A nanobody against ClpS

The target was the ATP-dependent Clp protease adapter protein ClpS from Campylobacterales: MATKHEHSTQLNILVEHPKQYNVFLLNDDYTSMDFVVDILMKLFRRNFQEAHAIMIEVHRSGRGLCGVYPYEVAETKVHQVGTLARENGFPLKAVMEEA

The starting binder was a nanobody, numbered here sequentially rather than by an antibody scheme: EVQLVESGGGVVQPGGSLRLSCAASGFTFSESIMYWYRQAAGIERELIASISSSGRARYVDSVKGRFTISRDNSENTMYLQMNSLRAEDTGLYYCARLEFDGGYGFYSPDSGRFYWGQGTLVTVSS

Backbone model:
């Protein structure tokens, strides 16, 4: 007896394009605004105007969308944010969630 | 009270230079990121440049290589050196400070509030 859940899940994967993941930066009280802009420009390839706007959104909303990527790329971006933040003494974090 | 007073605007020929100043008071200038914005007629204010508390400058692409932002923390003053001016640089130039309300650990929906000076007019005419 096959479970409907497993069969249905596999069919969804076969019909749809590869899943995309949102990557967000999370607000905190200690990471400098300049470092957030730097991360957005260097890791997420945002120009200065875009990075500045996203930095404001992180402060206003608690998180800001940095980009949308396939799973492995999103995972790498999340890891890179954490590594760079810790190397610079900041608690900045990124998270990913299915778009 | 936060006060920002721009000066140094004027009328110049294309290819000319101007130096703008922004005198600041009412906050700890030396610890603040400061911004220049400009506004052409009929357009919303646009970001030009920023300078961090440590003096790291950033520029939008349209002014990079022509404009230089700087600060003198001992005088509570920010500057914008504008070289190779073009007609499209005509507008009202504002210095700005962005303040975020409250502790972000509670993620208030309060929007960052810009504090603006009165602006100084730059006209580039042939």
């Amino acid at each position: 007896m096959a479970t409907k859940h497993e069969h249905s899940t596999q069919l969804n994967i076969l019909v749809e394009h590869p899943k995309q993941y949102n990557v967000f930066l999370l607000n905190d009280d200690y990471t400098s605004m300049d470092f957030v802009v730097d991360i957005l420009m260097k890791l997420f390839r945002r120009n200065f105007q875009e990075a500045h706007a996203i930095m404001i959104e992180v402060h206003r909303s608690g998180r800001g969308l940095c980009g949308v990527y396939p799973y492995e790329v999103a995972e790498t971006k999340v890891h890179q944010v954490g590594t760079l933040a810790r190397e610079n003494g900041f608690p900045l974090k990124a998270v990913m969630e299915e778009a | 009270e936060v006060q920002l007073v721009e000066s140094g605007g004027g009328v110049v020929q294309p290819g000319g230079s101007l130096r703008l100043s922004c005198a600041a008071s009412g906050f700890t200038f030396s610890e603040s990121i400061m911004y220049w914005y400009r506004q052409a007629a009929g357009i919303e204010r646009e970001l030009i440049a920023s300078i961090s508390s440590s003096g790291r400058a950033r520029y939008v692409d349209s002014v990079k290589g022509r404009f230089t932002i700087s600060r003198d923390n001992s005088e509570n003053t920010m500057y914008l050196q504008m070289n190779s001016l073009r007609a499209e640089d005509t507008g009202l130039y504002y210095c700005a400070r962005l303040e975020f309300d409250g502790g972000y650990g509670f993620y208030s929906p309060d929007s960052g509030r810009f504090y603006w000076g009165q602006g100084t007019l730059v006209t580039v005419s042939s």

The site on ClpS was mostly helical. Acidic D34 and D38 lay beside a largely nonpolar surface of M33, V37, F48, H52 and I56, which continued to H59 through G62 and a polar loop at N27 through D29. All structures and effects described here come from a structural model and remain unverified predictions. Each step altered the best design so far, called the parent, and every change was in the binder.

The first step was F100→V/S108→Y/F114→Y, all in CDR3. F100 had rested against target M33 and H59, and F114 against target I56, while S108 had no steady partner. The combination was predicted to destabilize the complex. No reliable pose emerged. Valine may have been too short to replace the ring, but its effect was not isolated.

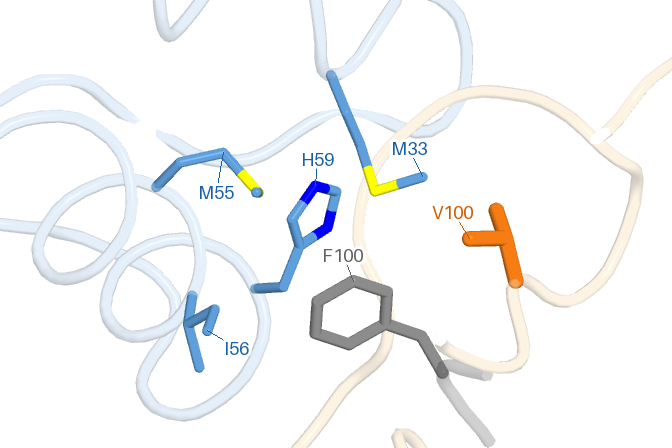
F100→V laid onto the parent's pose, with the old side chain gray, the new one orange and target M33, M55, I56 and H59 blue. Throughout, dashed lines are the polar contacts of just the one model drawn; the discussion ignores those that don't recur across predictions.

I33→K/R56→Q altered a CDR1 residue touching target M33 and D34, and a CDR2 arginine that formed salt bridges with target D34 and D38. A less stable complex was predicted, with the binder's placement uncertain. Putting a charge against methionine and removing the salt bridges were both plausible costs.

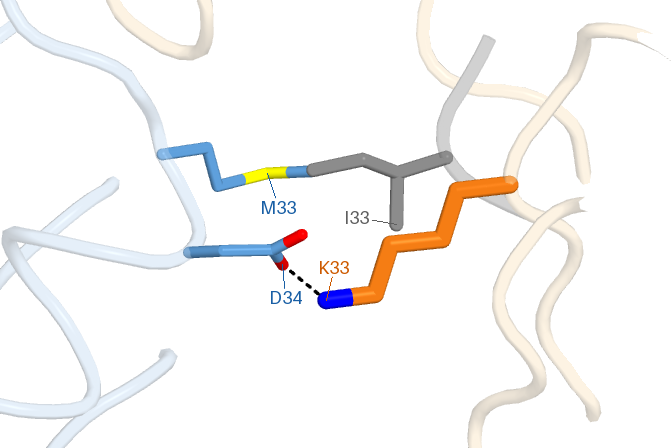
I33→K beside target M33 and D34.

Next came R58→Y/Y104→G. In CDR2, R58 had paired with target D34 and D38 while lying across V37 and F48; Y104 in CDR3 only grazed target D28 and D29. The pair was predicted to destabilize the complex. The pose was unresolved, but tyrosine could not have supplied arginine's positive charge, a likely penalty beside two aspartates.

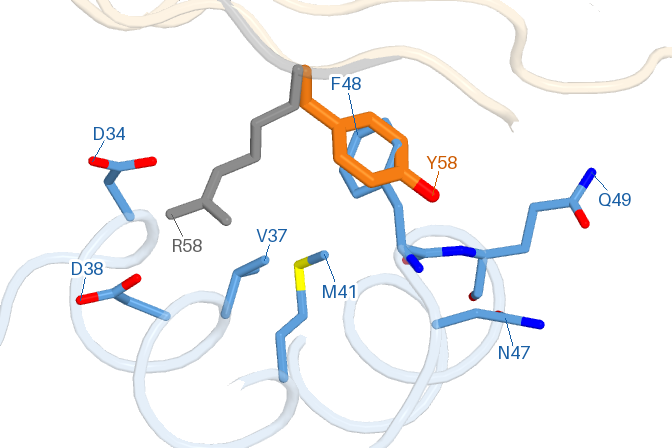
R58→Y laid onto the parent's pose, near target D34, V37, D38 and F48.

Y35→Q/F100→L/P109→Q replaced the CDR1 ring on target H52, the CDR3 ring on target M33 and H59, and a proline with no lasting contact. Predicted stability fell, and the model could not place the binder with confidence. The loss of aromatic surfaces against both histidines offered a possible explanation.

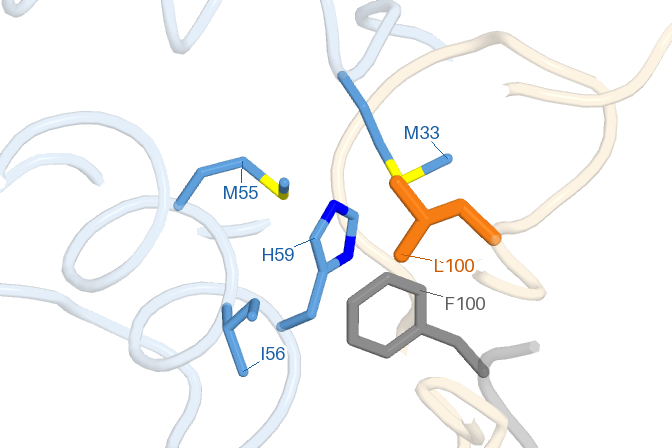
F100→L laid onto the parent's pose, near target M33, M55, I56 and H59.

F100→Y/S108→R changed the same phenylalanine, along with the unengaged serine. Predicted stability was about the same, and the parent was kept. Y100 still lay against target H59 and R108 found no partner, while binder S50 lost its packing with target F48. Position 100 apparently tolerated a hydroxyl on its ring.

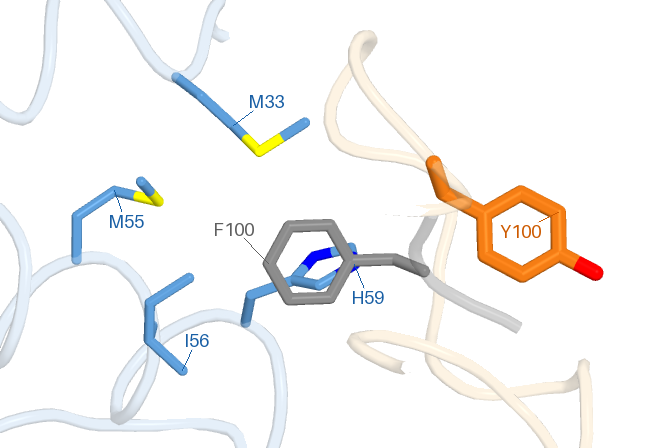
F100→Y beside target M33, M55, I56 and H59.

S30→T/Y104→G involved a CDR1 serine without steady contact and the tyrosine that skimmed the target's acidic loop. The changes were essentially neutral in the model and were not retained. G104 brushed target D29, and binder F106 gained contact with target N27. Since the ring at 104 seemed dispensable, R58→Y was probably responsible for the third step's loss.

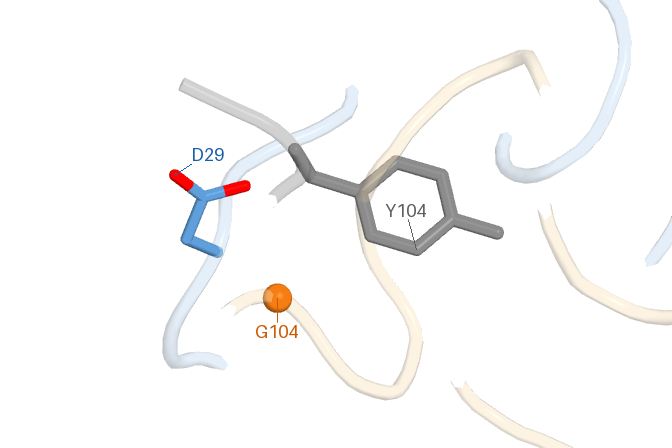
Y104→G near target D29, with the parent laid onto the new pose.

R58→G/Y107→S replaced the arginine on target D34 and D38, and a CDR3 tyrosine that touched target G62 and hydrogen-bonded to the backbone of N27. The model predicted destabilization and gave no dependable pose. Both sets of side-chain contacts were presumably lost, though their costs could not be separated.

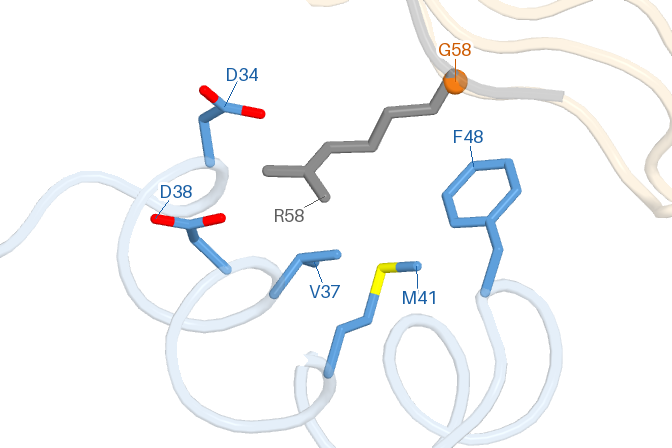
R58→G laid onto the parent's pose, near target D34, V37, D38, M41 and F48.

F100→Y/Y104→H revisited the ring on target M33 and H59 and the ring near target D28 and D29. This pair was predicted to stabilize the complex, and the variant became the parent. Y100 touched its neighbors only lightly, while H104 made a backbone-to-backbone hydrogen bond with target D29. Because F100→Y had been part of a neutral step, the gain may have come from how the loop settled around H104.

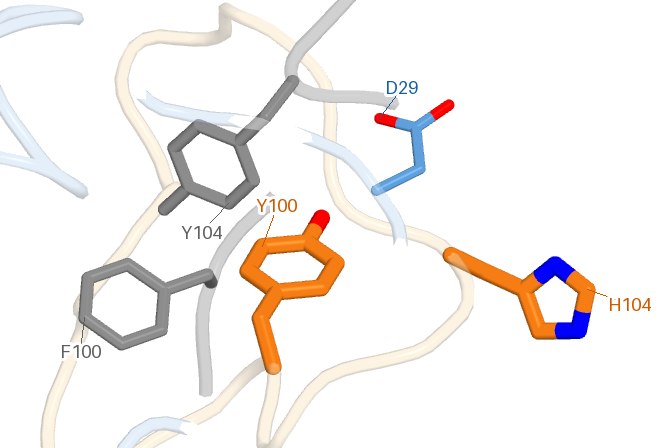
F100→Y/Y104→H with target D29, the previous parent laid onto the new pose.

Y35→R/G102→Y changed the tyrosine on target H52 and a CDR3 glycine lying lightly along target D29 through S32. A large destabilization was predicted, and no trustworthy pose remained. Arginine may have suited the histidine poorly, or the target loop may have left no room for a ring at 102.

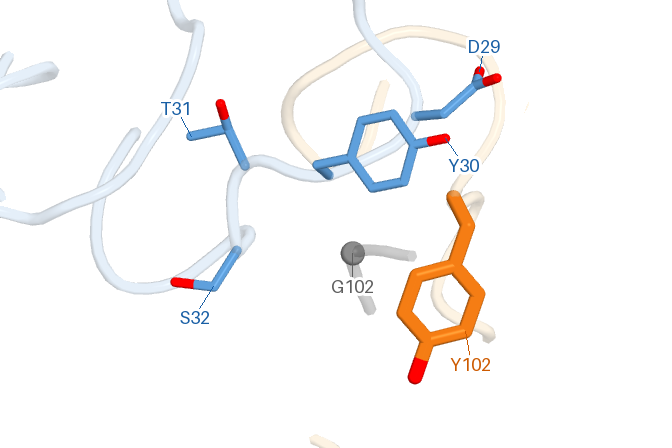
G102→Y laid onto the parent's pose, near target D29, Y30, T31 and S32.

I33→L/Y107→F acted on residues that now rested on target M33 and S61, respectively. The complex was predicted to be more stable, and both changes were carried forward. L33 stayed on target M33, and F107 just reached target G62. Target H59 gained packing from binder L98 and a backbone hydrogen bond with binder G112, suggesting that CDR3 had seated better.

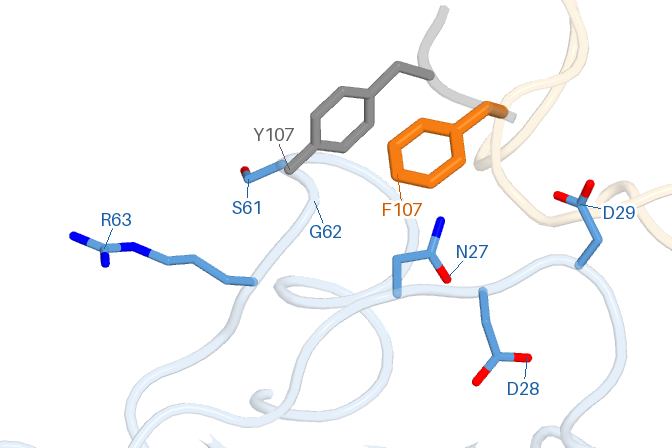
Y107→F among target N27, D28, D29, S61, G62 and R63.

In Y59→A/E99→R, the CDR2 tyrosine had only marginal contact with target F48, as did the CDR3 glutamate with target H59. Computed stability hardly moved, so the parent stood. A59 remained near target F48, and R99 had no steady partner. Hydrogen bonds from binder S111 and G112 to target H59 disappeared, apparently at little net cost.

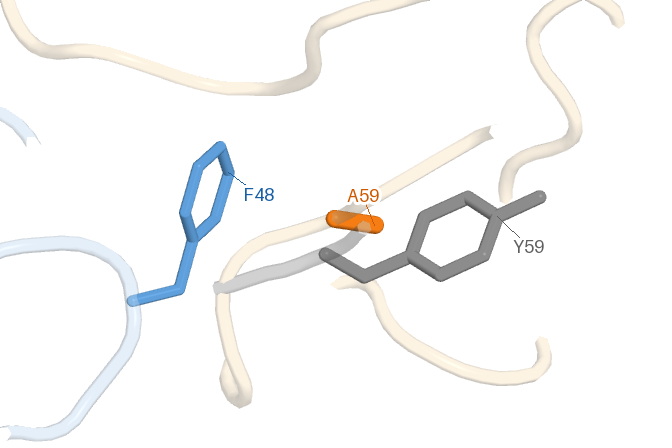
Y59→A beside target F48.

E99→D/F107→N shortened that glutamate and replaced the phenylalanine bordering target G62. Together they were predicted to destabilize the complex. D99 gained a backbone hydrogen bond to target H59, but N107 made no steady contact. Losing the ring may have mattered, although its light contact explained little.

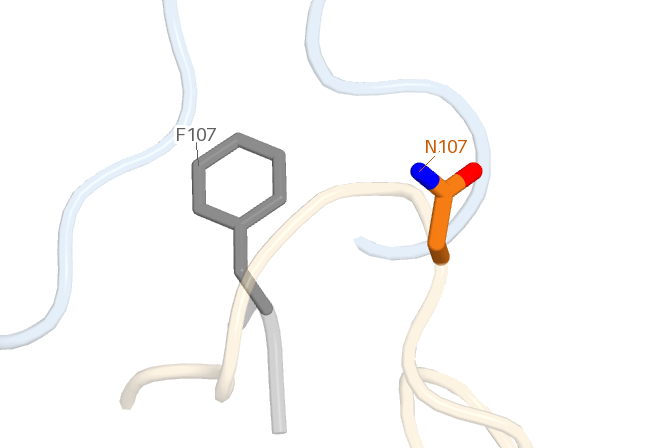
F107→N, with the parent laid onto the new pose and no target residue close enough to draw.

G103→R/H104→Y/G112→L lay wholly in CDR3. G103 had no regular partner, H104 by now only grazed target D29, and G112 made backbone hydrogen bonds to target H59 and R60. The set was predicted to stabilize the complex and was adopted. Neither R103 nor Y104 engaged the target steadily, whereas L112 packed against target I56, H59 and R60. Binder Y100 gained hydrogen bonds to target N27 and D29, while binder L98 and S111 lost contacts. Leucine's added nonpolar surface was a likely contributor, though it was not tested alone.

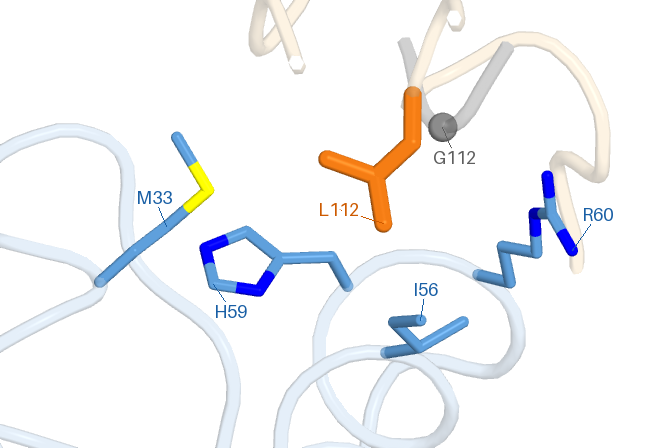
G112→L beside target M33, I56, H59 and R60.

S50→W/F107→S exchanged a CDR2 serine at the edge of target F48 and the phenylalanine now lying on target S61. The modelled complex was destabilized. Yet W50 spread across target M33, D34, V37, F48, H52 and M55, and S107 hydrogen-bonded to the target backbone at S61 and G62. Amid other rearrangements, binder Y37 lost its hydrogen bond to target H52, and binder Y100 its bond to target N27. The bulky indole may have displaced better interactions, or the ring at 107 may have been missed.

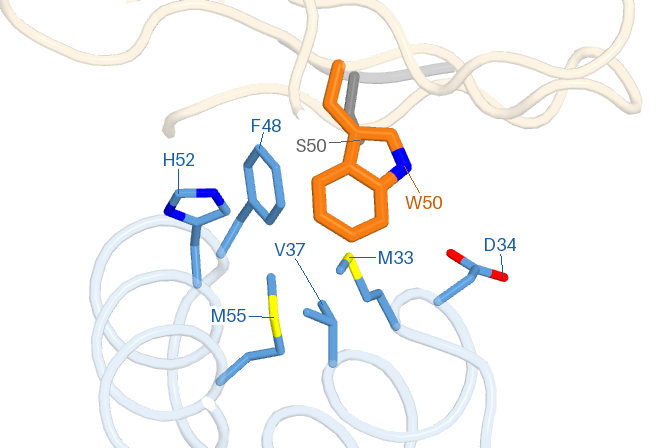
S50→W among target M33, D34, V37, F48, H52 and M55.

R58→V/Y59→W/G102→N followed. R58 had bridged target D34 and D38 and covered V37, M41 and F48, while the other two residues brushed target F48 and D29, respectively. Predicted stability dropped sharply, leaving no credible pose. As in the earlier replacements of R58, losing its combination of charge and reach was the likeliest cause, though added bulk at the other positions could have contributed.

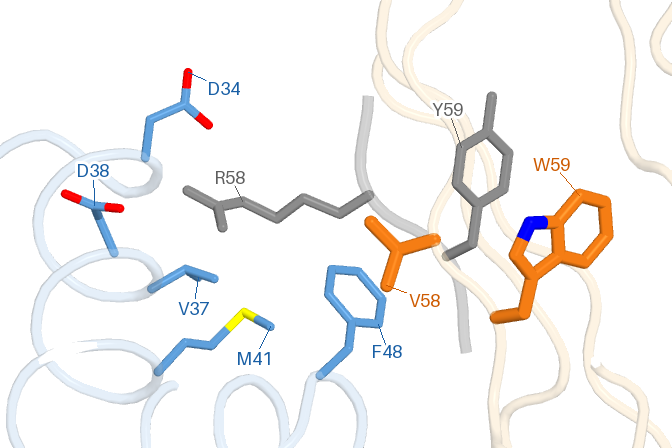
R58→V/Y59→W beside target D34, V37, D38, M41 and F48.

S52→N/D101→R changed a CDR2 serine just within reach of target D34 and a CDR3 aspartate without steady contact. Stabilization was predicted, and this variant became the parent. N52 hydrogen-bonded to target D34, and binder P109 gained a backbone hydrogen bond to target R60. The longer amide probably reached the aspartate more easily. R101 had no partner, but its charge may have complemented the acidic site from a distance.

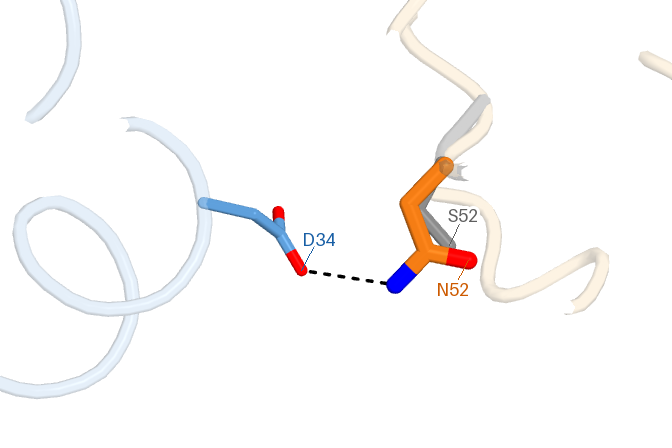
S52→N beside target D34.

R56→E/F107→D replaced an arginine that paired with target D38 but sat near positively charged K42, and the ring spanning target R60 through G62. Predicted stability was about unchanged, and the parent remained. E56 lay near the like charge of target D34, D107 made only light contacts, and binder P109 lost its hydrogen bond. These contacts did not explain the tolerance, although relief of repulsion from target K42 may have helped.

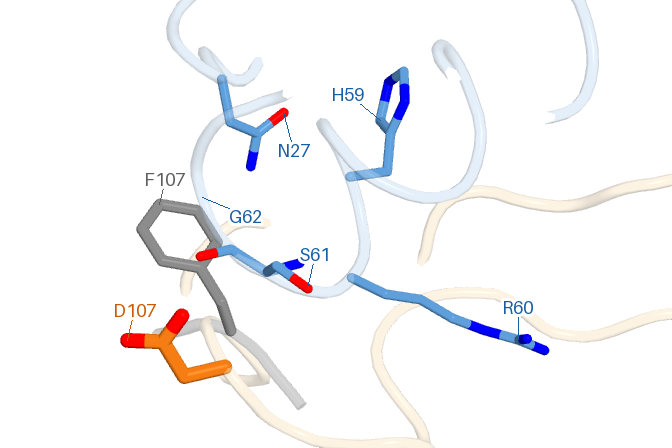
F107→D near target N27, H59, R60, S61 and G62.

The best design carried I33→L/S52→N/F100→Y/D101→R/G103→R/Y107→F/G112→L and was predicted to form a far more stable complex than the start, with a confidently modelled interface: EVQLVESGGGVVQPGGSLRLSCAASGFTFSESLMYWYRQAAGIERELIASINSSGRARYVDSVKGRFTISRDNSENTMYLQMNSLRAEDTGLYYCARLEYRGRYGFFSPDSLRFYWGQGTLVTVSS

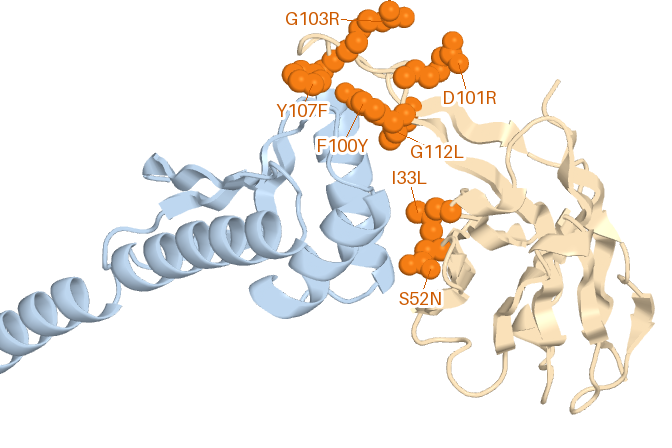
The final complex, with ClpS pale blue, the binder pale orange and side chains that differ from the start as orange spheres.

Overall, the predictions favored a binder that met target D34 and D38 with arginine at 58, supported by a hydrogen-bonding asparagine at 52; the charge at 56 appeared more negotiable. They favored binder Y35, Y37 and L47 around target H52 and F48, an aliphatic residue at 33, an aromatic residue at 100 against target H59, and leucine at 112 over target I56, H59 and R60. Phenylalanine suited position 107 without being indispensable. Because changes came in groups, these preferences were inferences. The predictions argued against replacing binder R58 or Y35, removing the ring at 100, placing lysine at 33, enlarging G102, or putting tryptophan at 50 while shrinking 107, even where new contacts appeared.